The target is a CDI immunity protein domain-containing protein from Ruminococcus.

Target sequence: MVYKDRDISPEARKFYRMLKARPAQFLGCECITFLRTYMDGMVTADRLFNGTKNIIIPYGFTDFVEWYYGDNTCQDCFECVLKAEVDEKKALDKWFSLLDEYLTALGYDPIEMIQQ

Starting minibinder sequence: VIELLRRLLEESGGDGYRTFRRFLRSMRRAIRRSEARGKHISTADMAALFVAAESFELDMNEGDDPDEAIEFLARAVDEFFERNGLSVSDLVLD

Folding the sequences together gives this model.
């Protein structure tokens, strides 16, 4: 099988748009650490209840983030961004910026899409 | 590249994760050396390589067709090499 379409699920795109608009409402705090916990829960739920049917974090994103910072010692992409940015809110904003950059590099739409 | 991937898989006893780790590490080294010599490798090419590498790991661990997974990764890596002036000889395997 050829893996050509590795875009994130439309449901994940909707969630990311809502989260970027109102992060404290969804996470309880504008913190990348809270994002990590929330995303871990979403991924686990997809695995347990849907059989891993959704792409929530794009394939290869942790490798991309490690490449971006030149740091291959992190356990996941969230730790890598927080380590480099230090500030929880700056790291959260940077994580989304890196996600947009990665999706664009793969030929997909960034999360920030204006619905008209 | 397909012969190299099959050899690594055999050396790893069919372990897709171990094969993936050895291969990706050698690729990263070769890419870093190329960039140190002034070669620019596009973000799009890097992203495509990272997607292919993780897709391979998942296919080998989750058990579709291992030959097809190897062929797909080999094709993606051959394309990456051709676009960026690299070859199997640039890889240093431990």
């Amino acid at each position: 099988m050829v893996y050509k379409d590795r875009d994130i699920s439309p449901e994940a795109r909707k969630f990311y748009r809502m989260l970027k608009a109102r992060p404290a409402q969804f996470l309880g705090c504008e913190c990348i650490t809270f994002l990590r916990t929330y995303m871990d829960g979403m991924v686990t739920a997809d695995r347990l209840f849907n059989g891993t049917k959704n792409i929530i974090i794009p394939y290869g994103f942790t490798d991309f983030v490690e490449w971006y910072y030149g740091d291959n010692t992190c356990q996941d992409c969230f730790e890598c961004v927080l380590k480099a940015e230090v500030d929880e809110k700056k790291a959260l904003d940077k994580w989304f910026s890196l996600l947009d950059e990665y999706l664009t590099a793969l030929g997909y739409d960034p999360i920030e899409m204006i619905q008209q | 590249v397909i012969e190299l991937l099959r050899r690594l898989l055999e050396e790893s006893g069919g372990d897709g994760y171990r094969t993936f780790r050895r291969f990706l590490r050698s690729m990263r080294r070769a890419i870093r050396r190329s960039e140190a010599r002034g070669k620019h490798i596009s973000t799009a090419d890097m992203a495509a390589l990272f997607v292919a590498a993780e897709s391979f790991e998942l296919d080998m661990n989750e058990g579709d067709d291992p030959d097809e997974a190897i062929e797909f990764l080999a094709r993606a890596v051959d394309e990456f090499f051709e676009r960026n002036g690299l070859s199997v000889s640039d890889l240093v395997l431990d």

Every structure and binding effect described here is a computational prediction, not a measurement.

## Variant 1: D59W

D59, in helix 3 of the binder, has no lasting contact with the target. Relative to the starting design, D59W is predicted to give an equivalent binder. The tryptophan rests against target M1 and V2, but contact with a potentially flexible chain end may be worth little. The mutation is not kept.

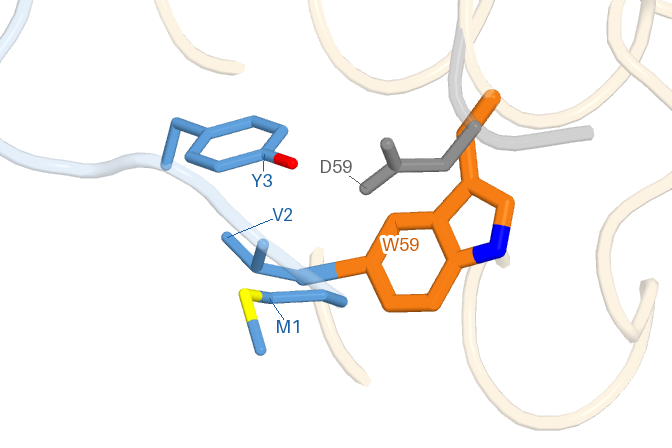
D59W with target M1, V2 and Y3, showing the old side chain in gray, the new one in orange and target residues in blue. Dashes in these pictures mark polar contacts in a single prediction; the text follows the consensus of the predictions, so the two can differ.

## Variant 2: S55R

Binder S55, also in helix 3, grazes target R6 and Y59. Compared with the starting design, the S55R variant shows a loss of predicted affinity. The arginine lies against target Y3 and Y59, but its positive charge is close to target R6, and repulsion probably outweighs the added packing. Elsewhere, binder R21 gains a salt bridge to target E66, while binder E35 leaves target W67.

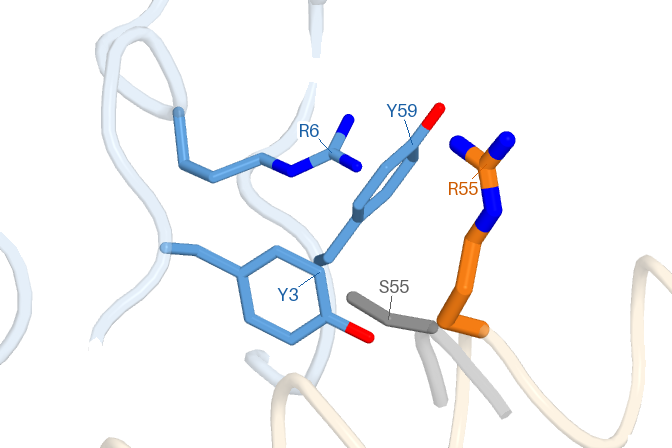
S55R with target Y3, R6 and Y59.

## Variant 3: E68A

Here E68A shortens a glutamate in binder helix 4 that brushes target M1. Modelled binding is essentially unaffected. Alanine makes no persistent contact, which suggests that the original one contributes little.

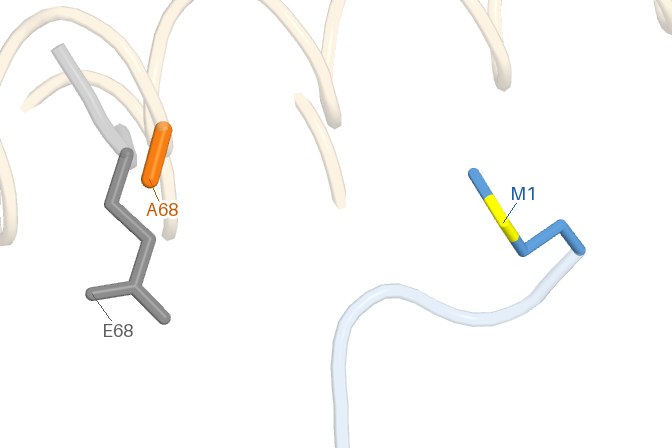
E68A beside target M1.

## Variant 4: E68T

E68T replaces the same glutamate near target M1 with a small polar residue. The result is predicted to bind about as well as the starting design. Like alanine, threonine fails to engage the target, so this position appears tolerant. The binder retains E68.

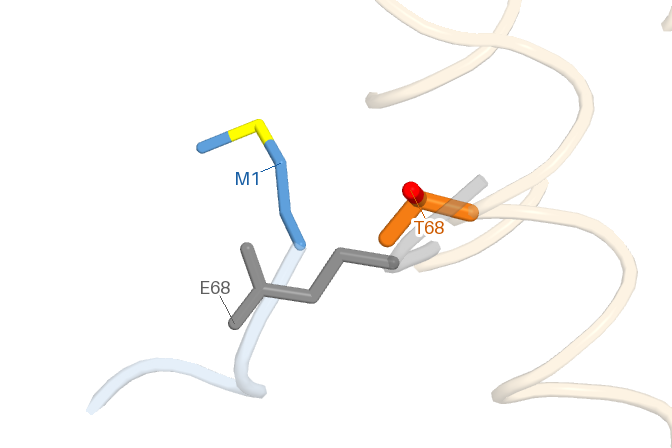
E68T beside target M1.

## Variant 5: F50M

F50, in binder helix 3, packs against target G60, D63, F64 and W67. Compared with the starting design, the F50M variant loses computed affinity. Methionine keeps the other contacts but misses target W67, as do binder I31 and E35. A flexible chain probably supports this aromatic patch less well than a broad, rigid ring.

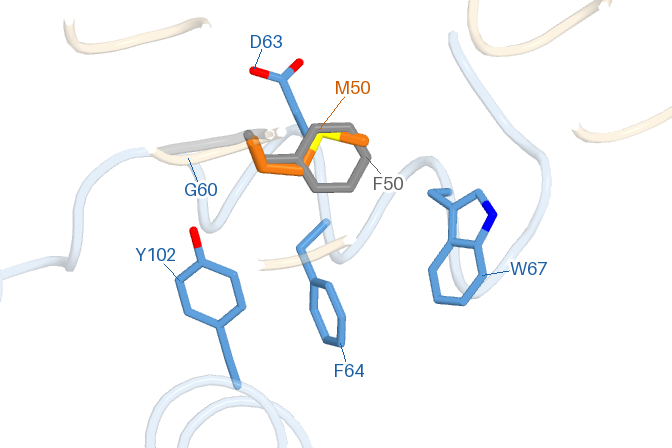
F50M among target G60, D63, F64, W67 and Y102.

## Variant 6: R28Q

R28Q removes the charge from a residue in binder helix 2 that forms salt bridges with target D63 and E66. Predicted binding is enhanced, and this variant becomes the best design so far. Glutamine only skims target D63 and W67, so the contacts do not explain the gain. A salt bridge in a model need not mark the best residue for a position.

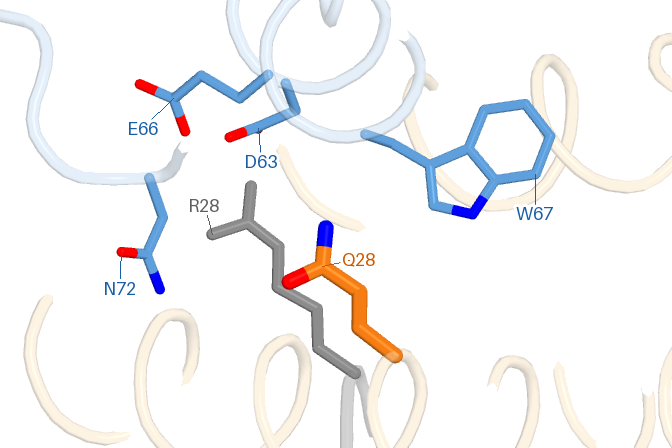
R28Q with target D63, E66, W67 and N72.

## Variant 7: F50Y

F50Y adds a hydroxyl to the binder ring lying against target G60, D63, F64 and W67. Relative to the best design so far, it makes a far poorer predicted binder. The ring loses target G60, and binder A47 and S55 part from target A105 and Y3, respectively, although binder T43 gains target E101. The site probably has little room for a polar hydroxyl, and phenylalanine stays.

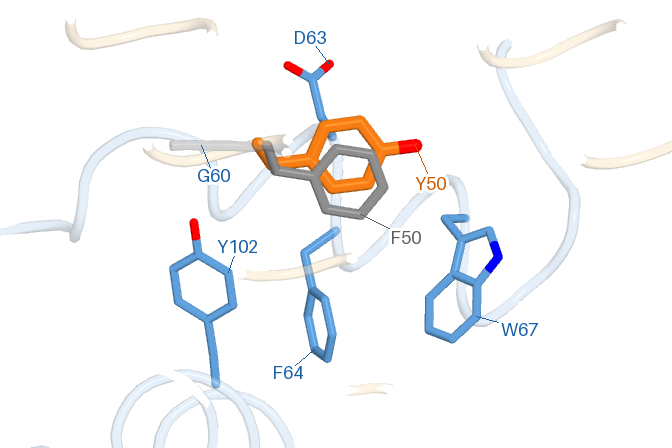
F50Y among target G60, D63, F64, W67 and Y102.

## Variant 8: L24M

L24, in binder helix 2, leans on target D63. Compared with the best design so far, the L24M variant shows lower predicted affinity. Methionine holds no stable contact, perhaps because it is more mobile than branched leucine.

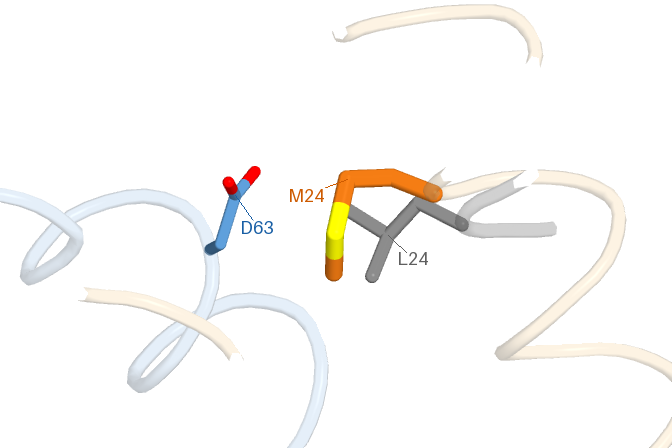
L24M beside target D63.

## Variant 9: N61R

Here N61R alters a position in binder helix 3 that does not engage the target. Computed binding is about the same, and the mutation is set aside. Arginine finds no partner either, and the loss of packing between binder S55 and target Y3 has no evident cost.

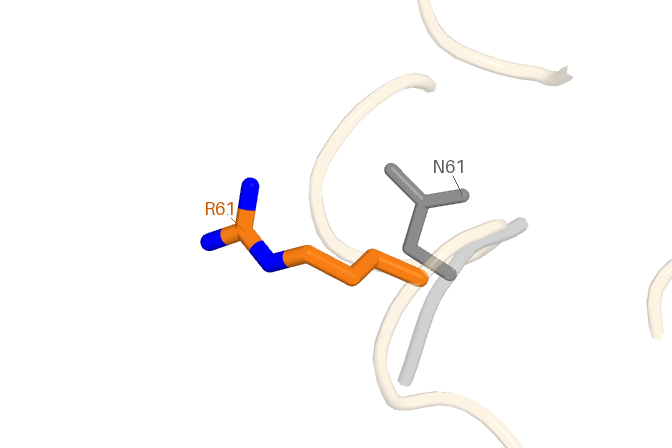
N61R, with no target residue near enough to be drawn.

## Variant 10: R32L

R32, in binder helix 2, lightly touches target E66, W67 and G70. Relative to the best design so far, R32L makes a poorer binder in the prediction. Leucine loses these contacts, plausibly because it is shorter and has no polar tip.

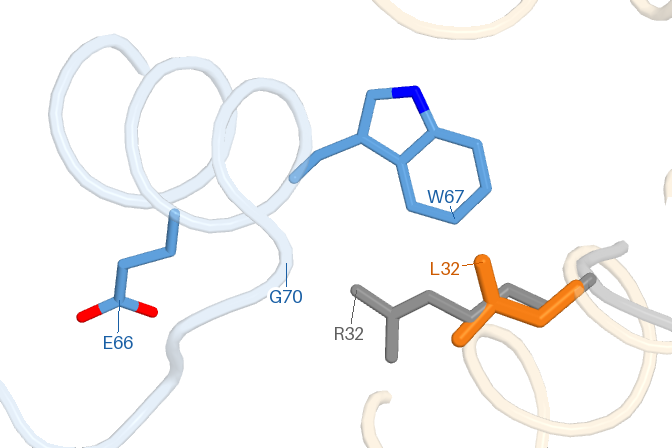
R32L with target E66, W67 and G70.

## Variant 11: T43V

T43, in binder helix 3, sits against target F64 and A105. The binder carrying T43V shows a loss of modelled affinity against the best design so far. Valine only grazes target F64, W67 and A105, and a new salt bridge from binder R21 to target E66 does not compensate. Because threonine and valine have similar shapes, the hydroxyl probably matters.

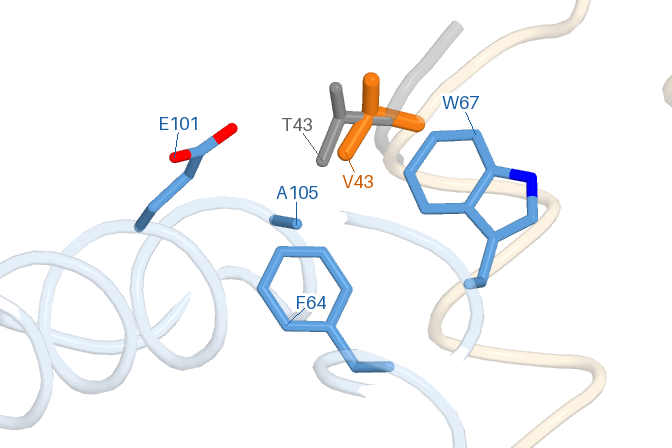
T43V with target F64, W67, E101 and A105.

## Variant 12: R32K

R32K preserves the positive charge of the binder arginine that brushes target E66, W67 and G70. Predicted binding is diminished. Lysine loses the contacts just as leucine does, suggesting that arginine's reach and flat, hydrogen-bonding guanidinium group count for more than charge alone.

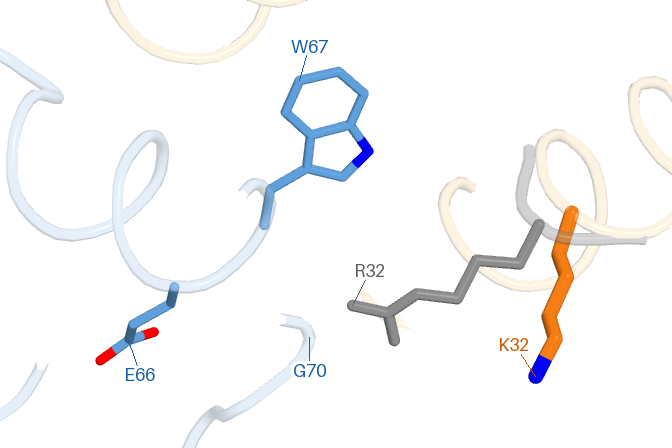
R32K with target E66, W67 and G70.

## Variant 13: E54N

E54, in binder helix 3, packs against target Y59 and G60 and hydrogen-bonds to the G60 backbone, close to the like charge of target D63. Relative to the best design so far, E54N is expected to give a poorer binder. Asparagine trades those contacts for a hydrogen bond to target D63, while target R6 loses binder V51 and pairs with binder D59. Glutamate's reach seems worth more than relief from repulsion.

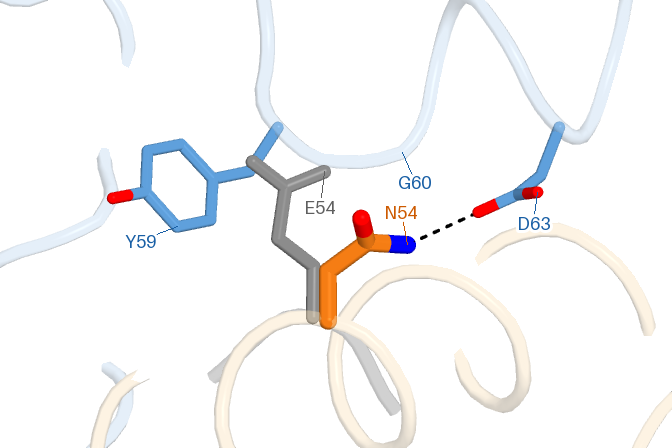
E54N with target Y59, G60 and D63.

## Variant 14: E79Y

E79, in binder helix 4, has no regular partner on the target. Compared with the best design so far, the E79Y variant shows essentially no change in predicted affinity and is not kept. Tyrosine also finds no partner, so the position probably lies outside the interface.

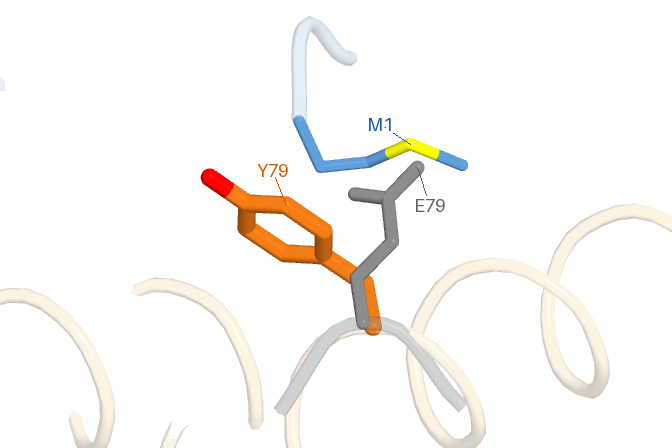
E79Y with target M1.

## Variant 15: I31E

Here I31E puts a charge in binder helix 2, where isoleucine just reaches target W67. Modelled binding is diminished, even though glutamate packs against that tryptophan and hydrogen-bonds to it. Stripping water from a carboxylate may cost more than these contacts return. Binder A47 also loses contact with target A105.

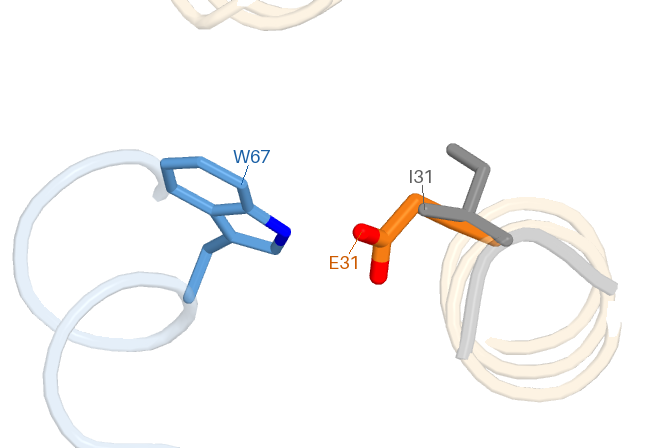
I31E beside target W67.

## Variant 16: A76L

A76, in binder helix 4, makes no sustained target contact. Relative to the best design so far, A76L makes a better predicted binder, and it is carried forward with R28Q. Leucine just reaches target M1. So light a contact hardly explains the gain, and the larger side chain may also steady the binder's own helices.

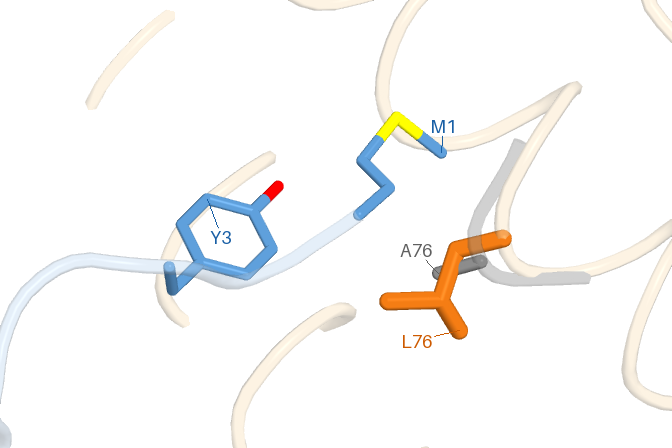
A76L with target M1 and Y3.

## Variant 17: M46Q

M46, in binder helix 3, rests on target W67. Compared with the best design so far, the M46Q variant gains predicted affinity, and the mutation is kept. The binder shifts on the target, and glutamine meets both target W67 and Y68. Binder L24 gains packing and a backbone hydrogen bond with target W67, while binder R32 loses its packing and hydrogen bond there. Binder T43 leaves target F64 and hydrogen-bonds to target Y68. The benefit probably reflects this whole rearrangement.

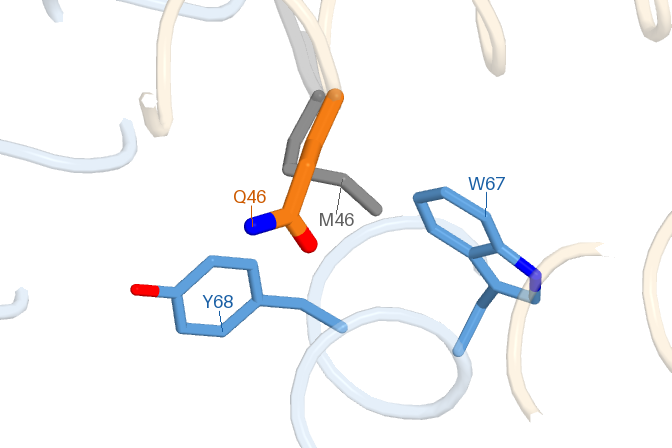
M46Q with target W67 and Y68, with the old binder laid onto the new pose.

## What the predictions favor

The best design overall combines R28Q, M46Q and A76L. It is predicted to bind far better than the starting design, and its interface is modelled with confidence.

Final sequence: VIELLRRLLEESGGDGYRTFRRFLRSMQRAIRRSEARGKHISTADQAALFVAAESFELDMNEGDDPDEAIEFLARLVDEFFERNGLSVSDLVLD

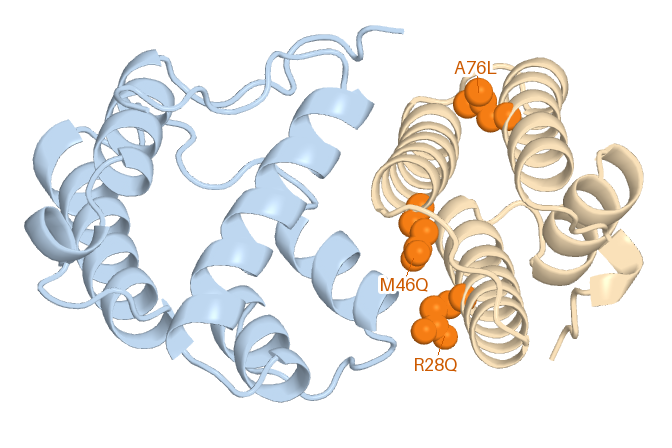
The final complex, with the target in pale blue, the binder in pale orange and the mutated side chains as orange spheres.

The predictions favor a binder whose helices 2 and 3 surround target W67, using L24, Q28, I31, Q46, L49 and F50. At binder position 50, which also meets target D63, F64 and Y102, phenylalanine is preferred to methionine and strongly preferred to tyrosine. Neutral, polar glutamine suits positions 28 and 46, and leucine suits position 76.

Along helix 3, the final model places the hydroxyl of binder T43 at target Y68, and hydrophobic binder V51 against target Y3, Y102, A105 and L106. The long acidic side chain of binder E54 forms a salt bridge with target R6 and a hydrogen bond with target Y102.

The predictions argue against the binder mutations S55R, which brings like charges together, and I31E, which puts a carboxylate against target W67. They also disfavor R32L and the seemingly conservative L24M, R32K, T43V and E54N, although all these comparisons precede the shift in pose. The mutations tried at peripheral binder positions 59, 61, 68 and 79 offer no predicted gain.